# Designing a minibinder against an SH2 domain-containing protein

The target is an SH2 domain-containing protein from Actinopteri, possibly just one domain of it.

Target sequence: MAAALPVCYHGAMSRTECEDLLGKKNKDGAYLIRDSETIQGAMCLCVYKKRVVYTYRLLQTHNGQYTLTAGGVEETFFKNLEDLIRHYKRKNQGLAMHLRHSVKRKTVLPD

Starting binder sequence: SYKEIIKKYKKYILKIYEENIEELKKMSEEERNKFVEKHFKEFAKKNGLPEDYEDLHILGQGLLPALLKKLEQ

Predicted structure:
Amino acid sequence: MAAALPVCYHGAMSRTECEDLLGKKNKDGAYLIRDSETIQGAMCLCVYKKRVVYTYRLLQTHNGQYTLTAGGVEETFFKNLEDLIRHYKRKNQGLAMHLRHSVKRKTVLPD
Amino acid sequence: SYKEIIKKYKKYILKIYEENIEELKKMSEEERNKFVEKHFKEFAKKNGLPEDYEDLHILGQGLLPALLKKLEQ
Repeated sequence: MAAALPVCYHGAMSRTECEDLLGKKNKDGAYLIRDSETIQGAMCLCVYKKRVVYTYRLLQTHNGQYTLTAGGVEETFFKNLEDLIRHYKRKNQGLAMHLRHSVKRKTVLPD
Repeated sequence: SYKEIIKKYKKYILKIYEENIEELKKMSEEERNKFVEKHFKEFAKKNGLPEDYEDLHILGQGLLPALLKKLEQ
């Protein structure tokens, strides 16, 4: 059973769509998670700061843990995405901007 | 291979950053991001990759702040 993904997960949202959405929010610390366009099974954590969207590769390790890679972030491993998000809501953990405002997926309920 | 193209891009983009470092120091975050976008798209085109090959953007976006921080210390 796959664990439920966080409410800020938008699935197959493109990079361009993500940048448009975060740009319209125009709030430093607005963030979301989307699928990677290039690496099957990988995701991207995207956070907005001063008209720039900073993107971090979010990978699941062979142990089933989650980590951010690429983008100049020191690797830290988490058991689930909720713990990862909680960690990066704290200031000074290595992101260009800490996570402040979850941008939730619009309601299209899966069955 | 993916590893080979990423290694090639890293060398490519770091050389460009070094050649343009004084201009990059004067840029805003938004201007730097546009600079990164321009160059990763040019590299992707030259190497037969999609112009929106995001892994290049992700890497270039991370390398530039690290380089600038190193030079300011």

Nothing here is measured in the laboratory: all structures and effects on binding are computed predictions.

## Charged positions on helices 2 and 3

Round 1 changes the binder's glutamate 54 to lysine and isoleucine 58 to arginine. The variant is predicted to lose affinity relative to the starting design, our initial reference. In that design's helix 3, Glu54 forms salt bridges with target Arg34 and Arg57, while Ile58 packs against target Thr55 and Ala70. The variant cannot be placed reliably, perhaps because it brings positive charges toward arginines.

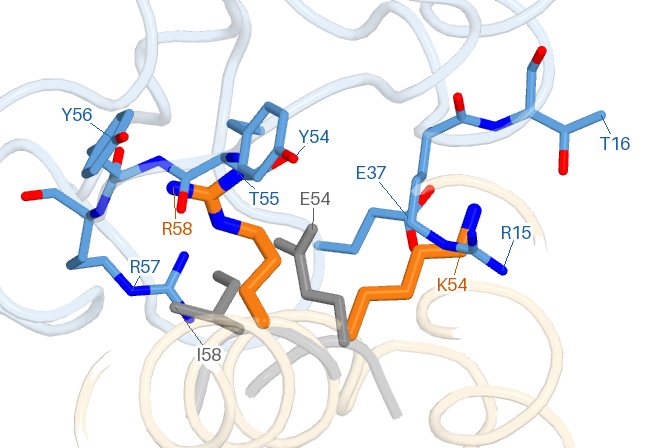
Binder Lys54 and Arg58 are overlaid on the reference pose near target Arg15, Thr55 and Arg57, with old side chains gray, new ones orange and target residues blue. In every panel, a dashed line is a polar contact in that particular model; the text follows the consensus of the predictions, so the two can differ.

Round 2 tests glutamate 54 to lysine alone. This substitution reduces predicted affinity. Again no dependable pose emerges. Lysine might suit nearby target Glu37, but the inference is that pairing with the arginines matters more.

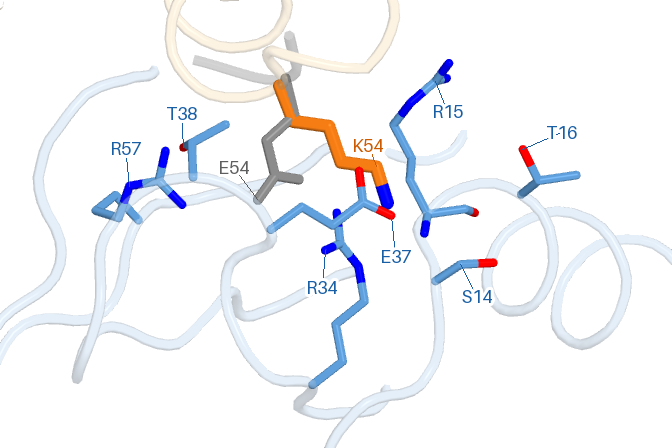
Glutamate 54 to lysine is overlaid on the reference pose near target Arg34, Glu37 and Arg57.

Round 3 concerns glutamate 29 to tyrosine, in helix 2: modelled binding worsens. Binder Glu29 makes a salt bridge with target Lys49 and a hydrogen bond to target Tyr54. The variant's placement is uncertain, but a neutral ring cannot replace that charge pair.

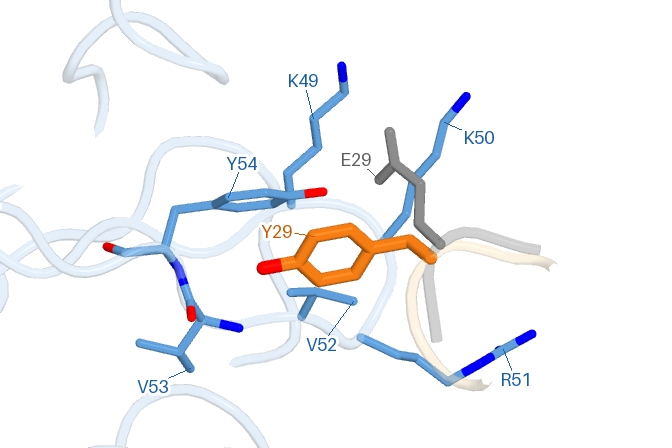
Glutamate 29 to tyrosine is overlaid on the reference pose near target Lys49 and Tyr54.

Round 4 changes glutamate 30 to tryptophan. With it in place, predicted binding is about the same as for the reference. A salt bridge with target Arg51 gives way to packing against that residue, and binder Gln61 stops packing on target Tyr54. Arginine can lie against an aromatic ring, which may offset the lost charge. The starting design remains the reference.

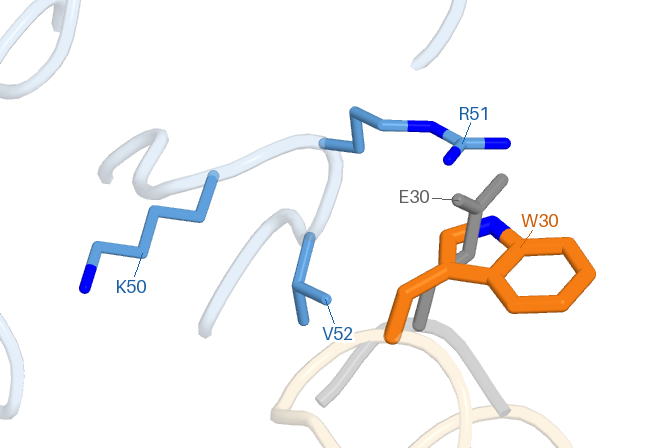
Glutamate 30 to tryptophan is shown beside target Lys50, Arg51 and Val52.

## Helix 3 and the target's strands

Round 5 combines phenylalanine 40 to tyrosine with proline 65 to leucine. The variant's computed hold on the target is much firmer. Neither original residue keeps a lasting contact. Now binder Tyr40 grazes target Arg15, and Leu65 packs against target Tyr54 and Ala96. Leucine supplies a hydrophobic surface and probably suits helix 3 better than proline, although the two contributions cannot be separated. This variant becomes the reference.

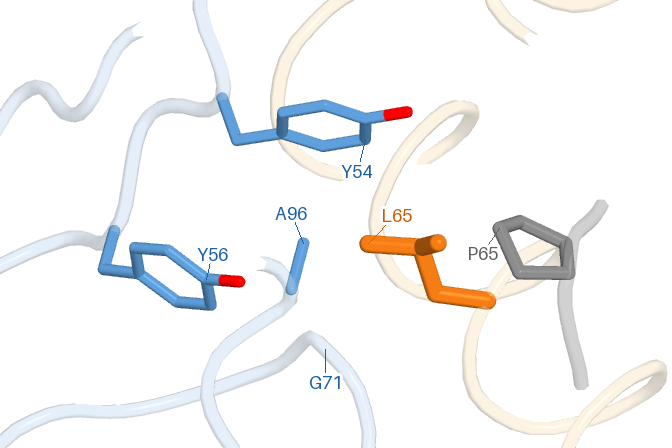
Proline 65 to leucine is shown with target Tyr54, Tyr56 and Ala96.

Round 6 changes aspartate 55 to asparagine. The variant is expected to lose much of its affinity. In the reference, binder Asp55 forms a salt bridge with target Arg57 and both hydrogen-bonds to and packs against target Thr38. Asparagine has nearly the same shape, yet yields no reliable pose, suggesting that the charge is what counts.

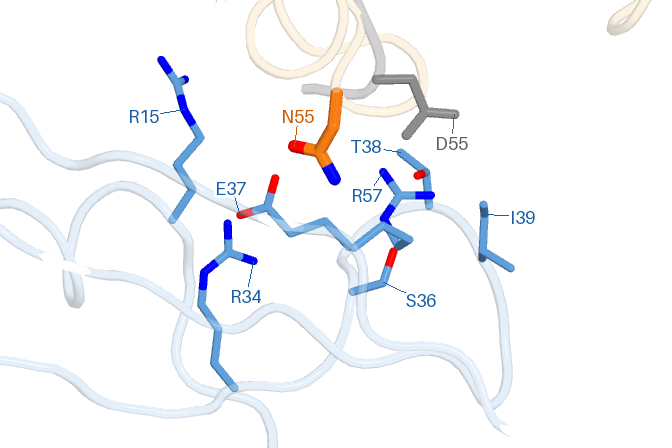
Aspartate 55 to asparagine is overlaid on the reference pose near target Thr38 and Arg57.

Round 7 pairs glutamate 54 to tyrosine with glutamine 61 to aspartate. Together they greatly reduce predicted affinity. In this reference, binder Glu54 pairs with target Arg34 and hydrogen-bonds to the backbone of target Glu37. Binder Gln61 hydrogen-bonds to the backbone of target Val53 and Thr55 and packs on target Tyr54. The variant's position is unresolved, and either change could be responsible: tyrosine lacks the charge, while aspartate is short and cannot donate a side-chain hydrogen bond.

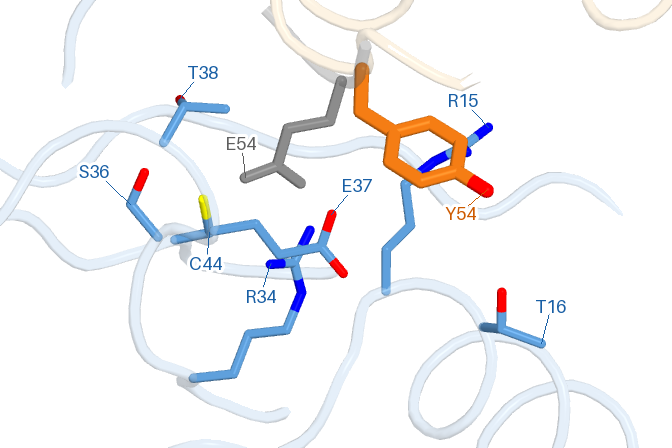
Glutamate 54 to tyrosine is overlaid on the reference pose near target Arg15, Arg34 and Glu37.

Round 8 examines glutamate 54 to proline and aspartate 55 to proline: modelled binding worsens sharply. The carboxylates facing target Arg34 and Arg57 are both gone, and no trustworthy pose is found. Consecutive prolines may also distort helix 3.

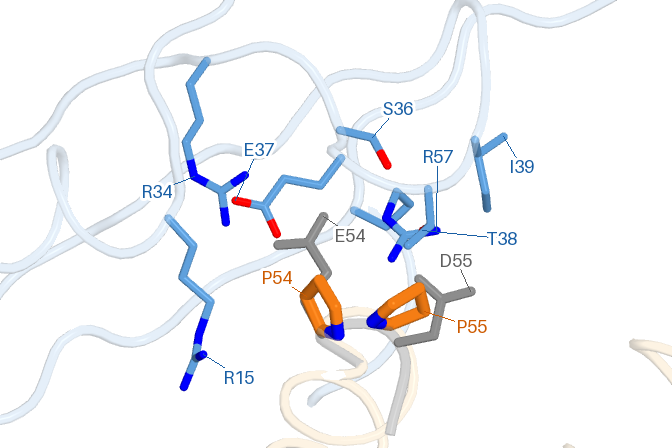
Prolines at binder positions 54 and 55 are overlaid on the reference pose near target Arg34, Thr38 and Arg57.

Round 9 changes the binder's glutamate 37 to leucine and glutamine 61 to serine. With both in place, predicted binding is far weaker than for the reference. Binder position 37 has no persistent contact before or after, whereas Ser61 loses all of glutamine's contacts with the target strand. Binder Glu30, Glu54 and Asp55 also lose packing. Serine's short reach is a plausible cause, though it is not tested alone.

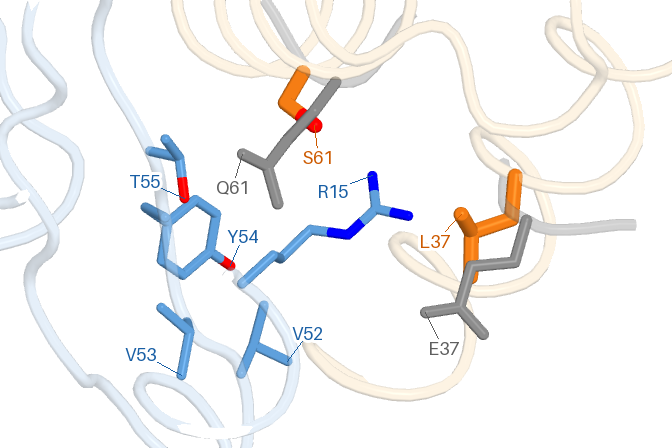
Binder glutamine 61 to serine and glutamate 37 to leucine are shown with target Arg15, Val53, Tyr54 and Thr55.

Round 10 combines aspartate 55 to asparagine with glycine 62 to proline. The computed hold on the target is much looser. Binder Gly62 lightly touches target Gly71 and Gly72 in the reference, and the variant cannot be positioned with confidence. Proline could kink the helix, but Asn55 alone already brings a large predicted loss, so proline's effect is unknown.

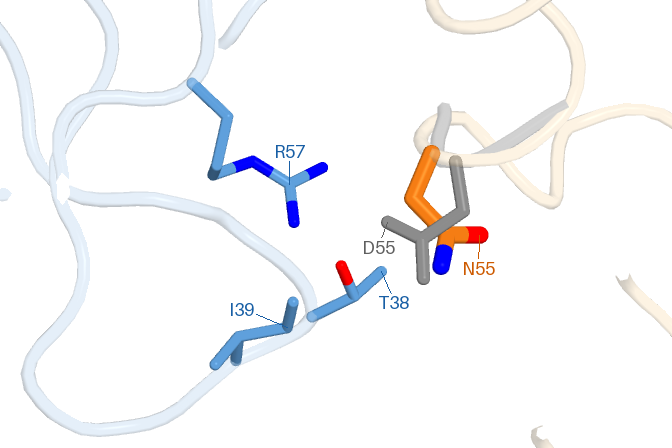
Aspartate 55 to asparagine is overlaid on the reference pose near target Thr38, Ile39 and Arg57.

## The target's Lys49 to Arg51 turn and the flank of helix 3

Round 11 changes glutamate 29 to aspartate. The variant is predicted to gain affinity and becomes the reference. Both residues pack against target Lys49 and Lys50, form a salt bridge with Lys49 and hydrogen-bond to target Tyr54, so the contacts do not explain the gain. Possibly the shorter side chain gives up less freedom on binding.

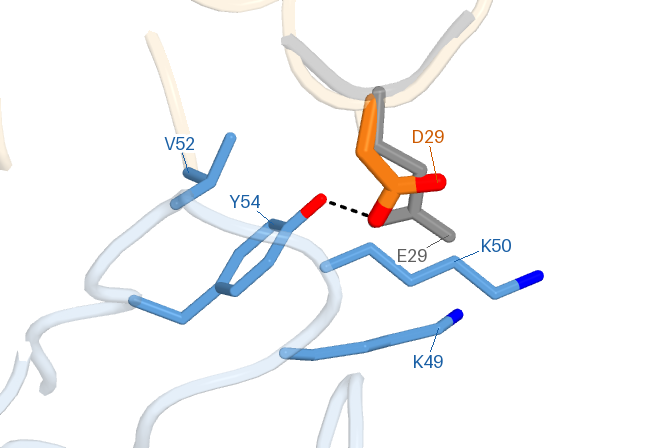
Glutamate 29 to aspartate is shown with target Lys49, Lys50 and Tyr54.

Round 12 pairs aspartate 29 to tyrosine with leucine 59 to lysine. These substitutions sharply reduce expected affinity. Tyrosine removes the carboxylate serving target Lys49 and Tyr54, while binder Leu59 has no lasting target contact to lose. No reliable pose results. This agrees with round 3, though Lys59 may contribute.

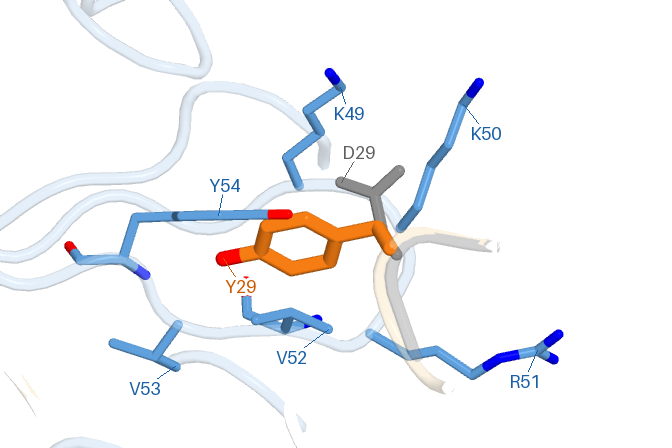
Aspartate 29 to tyrosine is overlaid on the reference pose near target Lys49, Lys50 and Tyr54.

Round 13 concerns glutamate 30 to aspartate and lysine 69 to phenylalanine: modelled binding worsens. Binder Glu30 packs and forms a salt bridge with target Arg51, but Asp30 only brushes target Lys50, Arg51 and Val52. Binder Lys69 grazes target Gly72 and Gly94, while Phe69 keeps no contact. Since tryptophan is tolerated at position 30, reach may matter more there than charge, but either substitution could account for the loss.

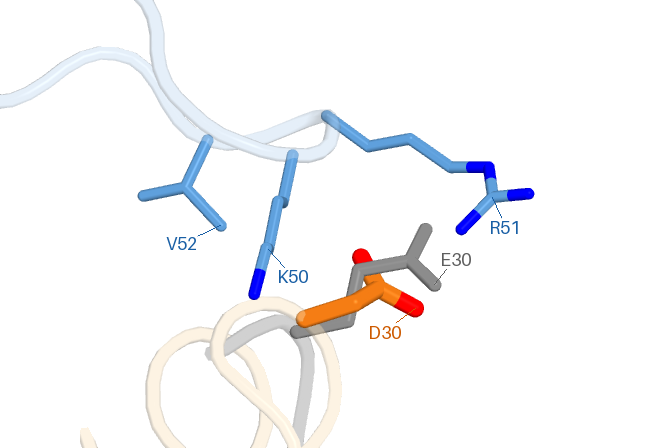
Glutamate 30 to aspartate is shown with target Lys50, Arg51 and Val52.

Round 14 changes leucine 59 to glutamine. With it in place, predicted binding is about as strong as before. Unlike leucine, Gln59 packs against target Ala70, and binder Ile58 gains that contact too. Meanwhile binder Glu54 and Asp55 lose packing on target Glu37 and Thr38, respectively. The changes may cancel, and the reference stays.

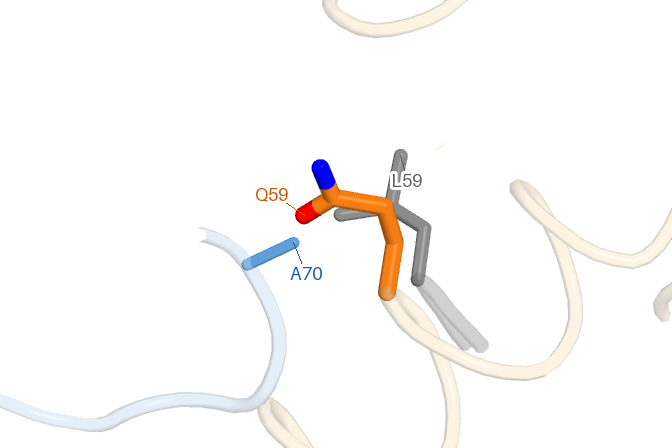
Leucine 59 to glutamine is shown beside target Ala70.

Round 15 combines glutamate 30 to tyrosine with leucine 59 to methionine. The computed hold is neither firmer nor looser. Binder Tyr30 packs against target Arg51 without the salt bridge, much as tryptophan does, and Met59, like leucine, makes no sustained contact. Neither is carried forward.

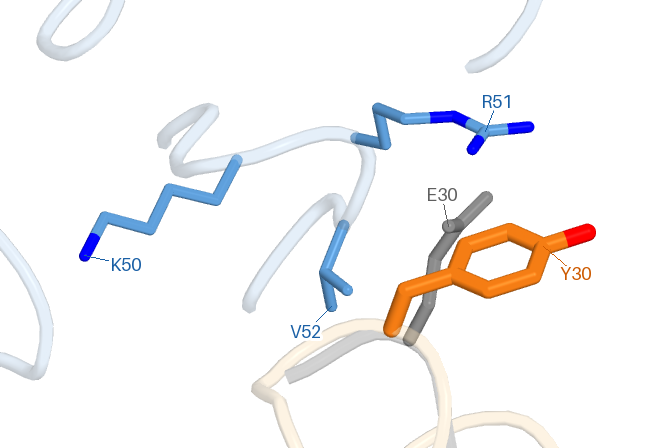
Glutamate 30 to tyrosine is shown with target Lys50, Arg51 and Val52.

## Around the target's Arg15, Arg34 and Arg57

Round 16 changes the binder's tyrosine 9 to phenylalanine and histidine 57 to tyrosine. The variant is expected to gain affinity. Position 9, in helix 1, has no regular target contact with either residue. His57 only skims target Arg15, whereas Tyr57 packs against it and hydrogen-bonds to the backbone of target Val53. Binder Glu37 also gains a salt bridge with Arg15, while coming near the like charge of target Glu19. Tyrosine's longer reach offers an explanation, but an indirect effect of Phe9 cannot be excluded. Both enter the new reference.

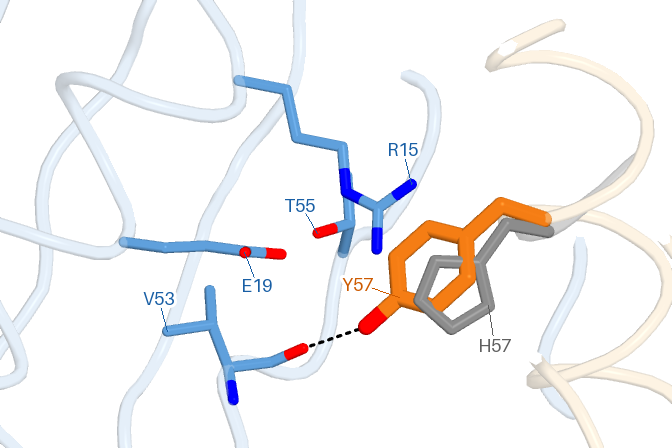
Histidine 57 to tyrosine is shown with target Arg15, Glu19 and Val53.

Round 17 pairs histidine 39 to asparagine with glutamate 42 to lysine. The pair is neutral with respect to predicted affinity. Neither helix 2 position engages the target steadily, before or after, which probably explains why even a charge reversal is tolerated. The reference is unchanged.

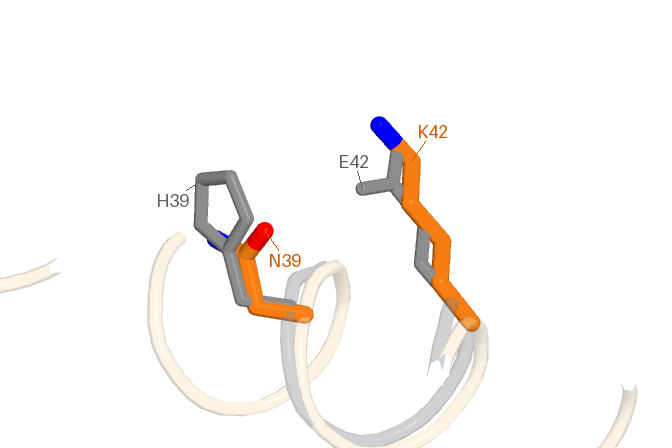
Histidine 39 to asparagine and glutamate 42 to lysine are shown, with no target residue close enough to draw.

Round 18 examines glutamate 54 to aspartate: modelled binding worsens greatly. Binder Asp54 keeps the salt bridge with target Arg34 and remains near the negative charge of target Glu37, but loses the packing and backbone hydrogen bond with Glu37. Charge alone appears insufficient here. The shortening that helps at position 29 leaves this side chain unable to reach all its partners.

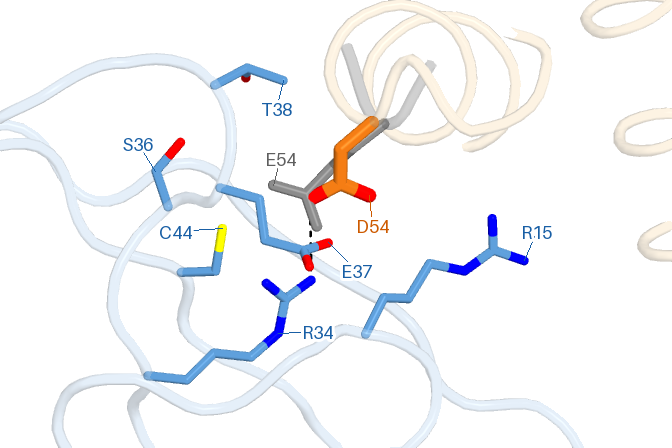
Glutamate 54 to aspartate is shown with target Arg34, Ser36 and Glu37.

Round 19 changes glutamate 30 to tyrosine and aspartate 55 to leucine. With these in place, predicted binding is far weaker than for the reference. Position 30 packs on target Arg51 either way. Binder Leu55 packs against target Arg57 but loses the salt bridge and the contacts with target Thr38. Elsewhere, binder Asp29 loses its salt bridge and hydrogen bond, and Glu54 its packing on target Glu37. Rounds 6 and 15 point to Leu55 as the likelier cause.

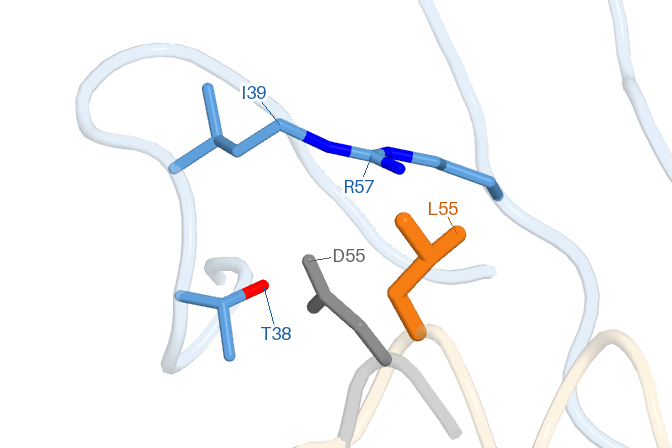
Aspartate 55 to leucine is shown with target Thr38, Ile39 and Arg57.

## What the target asks of a binder

The best design comes from round 16 and carries Phe9, Asp29, Tyr40, Tyr57 and Leu65. It is predicted to bind far better than the starting design, with a confidently modelled interface.

Final binder sequence: SYKEIIKKFKKYILKIYEENIEELKKMSDEERNKFVEKHYKEFAKKNGLPEDYEDLYILGQGLLLALLKKLEQ

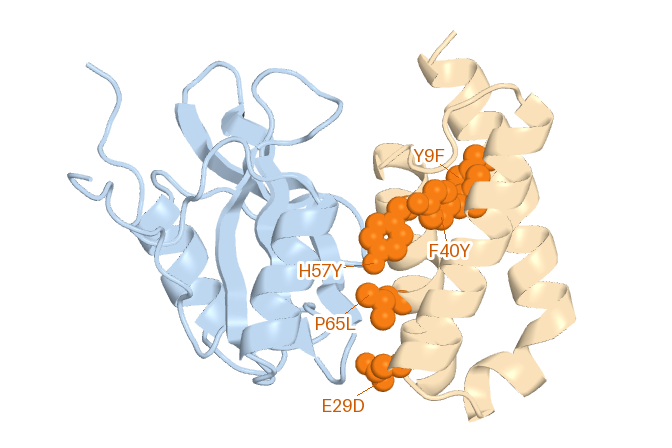
The final complex shows the target in pale blue, the binder in pale orange and the side chains that differ from the start as orange spheres.

The predictions favor carboxylates of the appropriate length at three binder positions: Glu54 for target Arg34 and the Glu37 backbone, Asp55 for target Arg57 and Thr38, and Asp29 for target Lys49 and Tyr54.

Around these, the favored design has Gln61 hydrogen-bonding to the backbone of the target strand and hydrophobic Leu65 against target Tyr54 and Ala96. It surrounds target Arg15 with packing from Tyr57, a hydrogen bond from Tyr40 and a salt bridge from binder Glu37. Evidence for these residues comes from paired substitutions, so their individual worth is less certain. Binder position 30 accepts glutamate or an aromatic ring against target Arg51, and positions 39, 42 and 59 tolerate some variation.

The predictions argue against removing the negative charge at binder positions 29, 54 or 55, against shortening Glu54 and, more tentatively, against shortening Gln61 or placing proline in helix 3.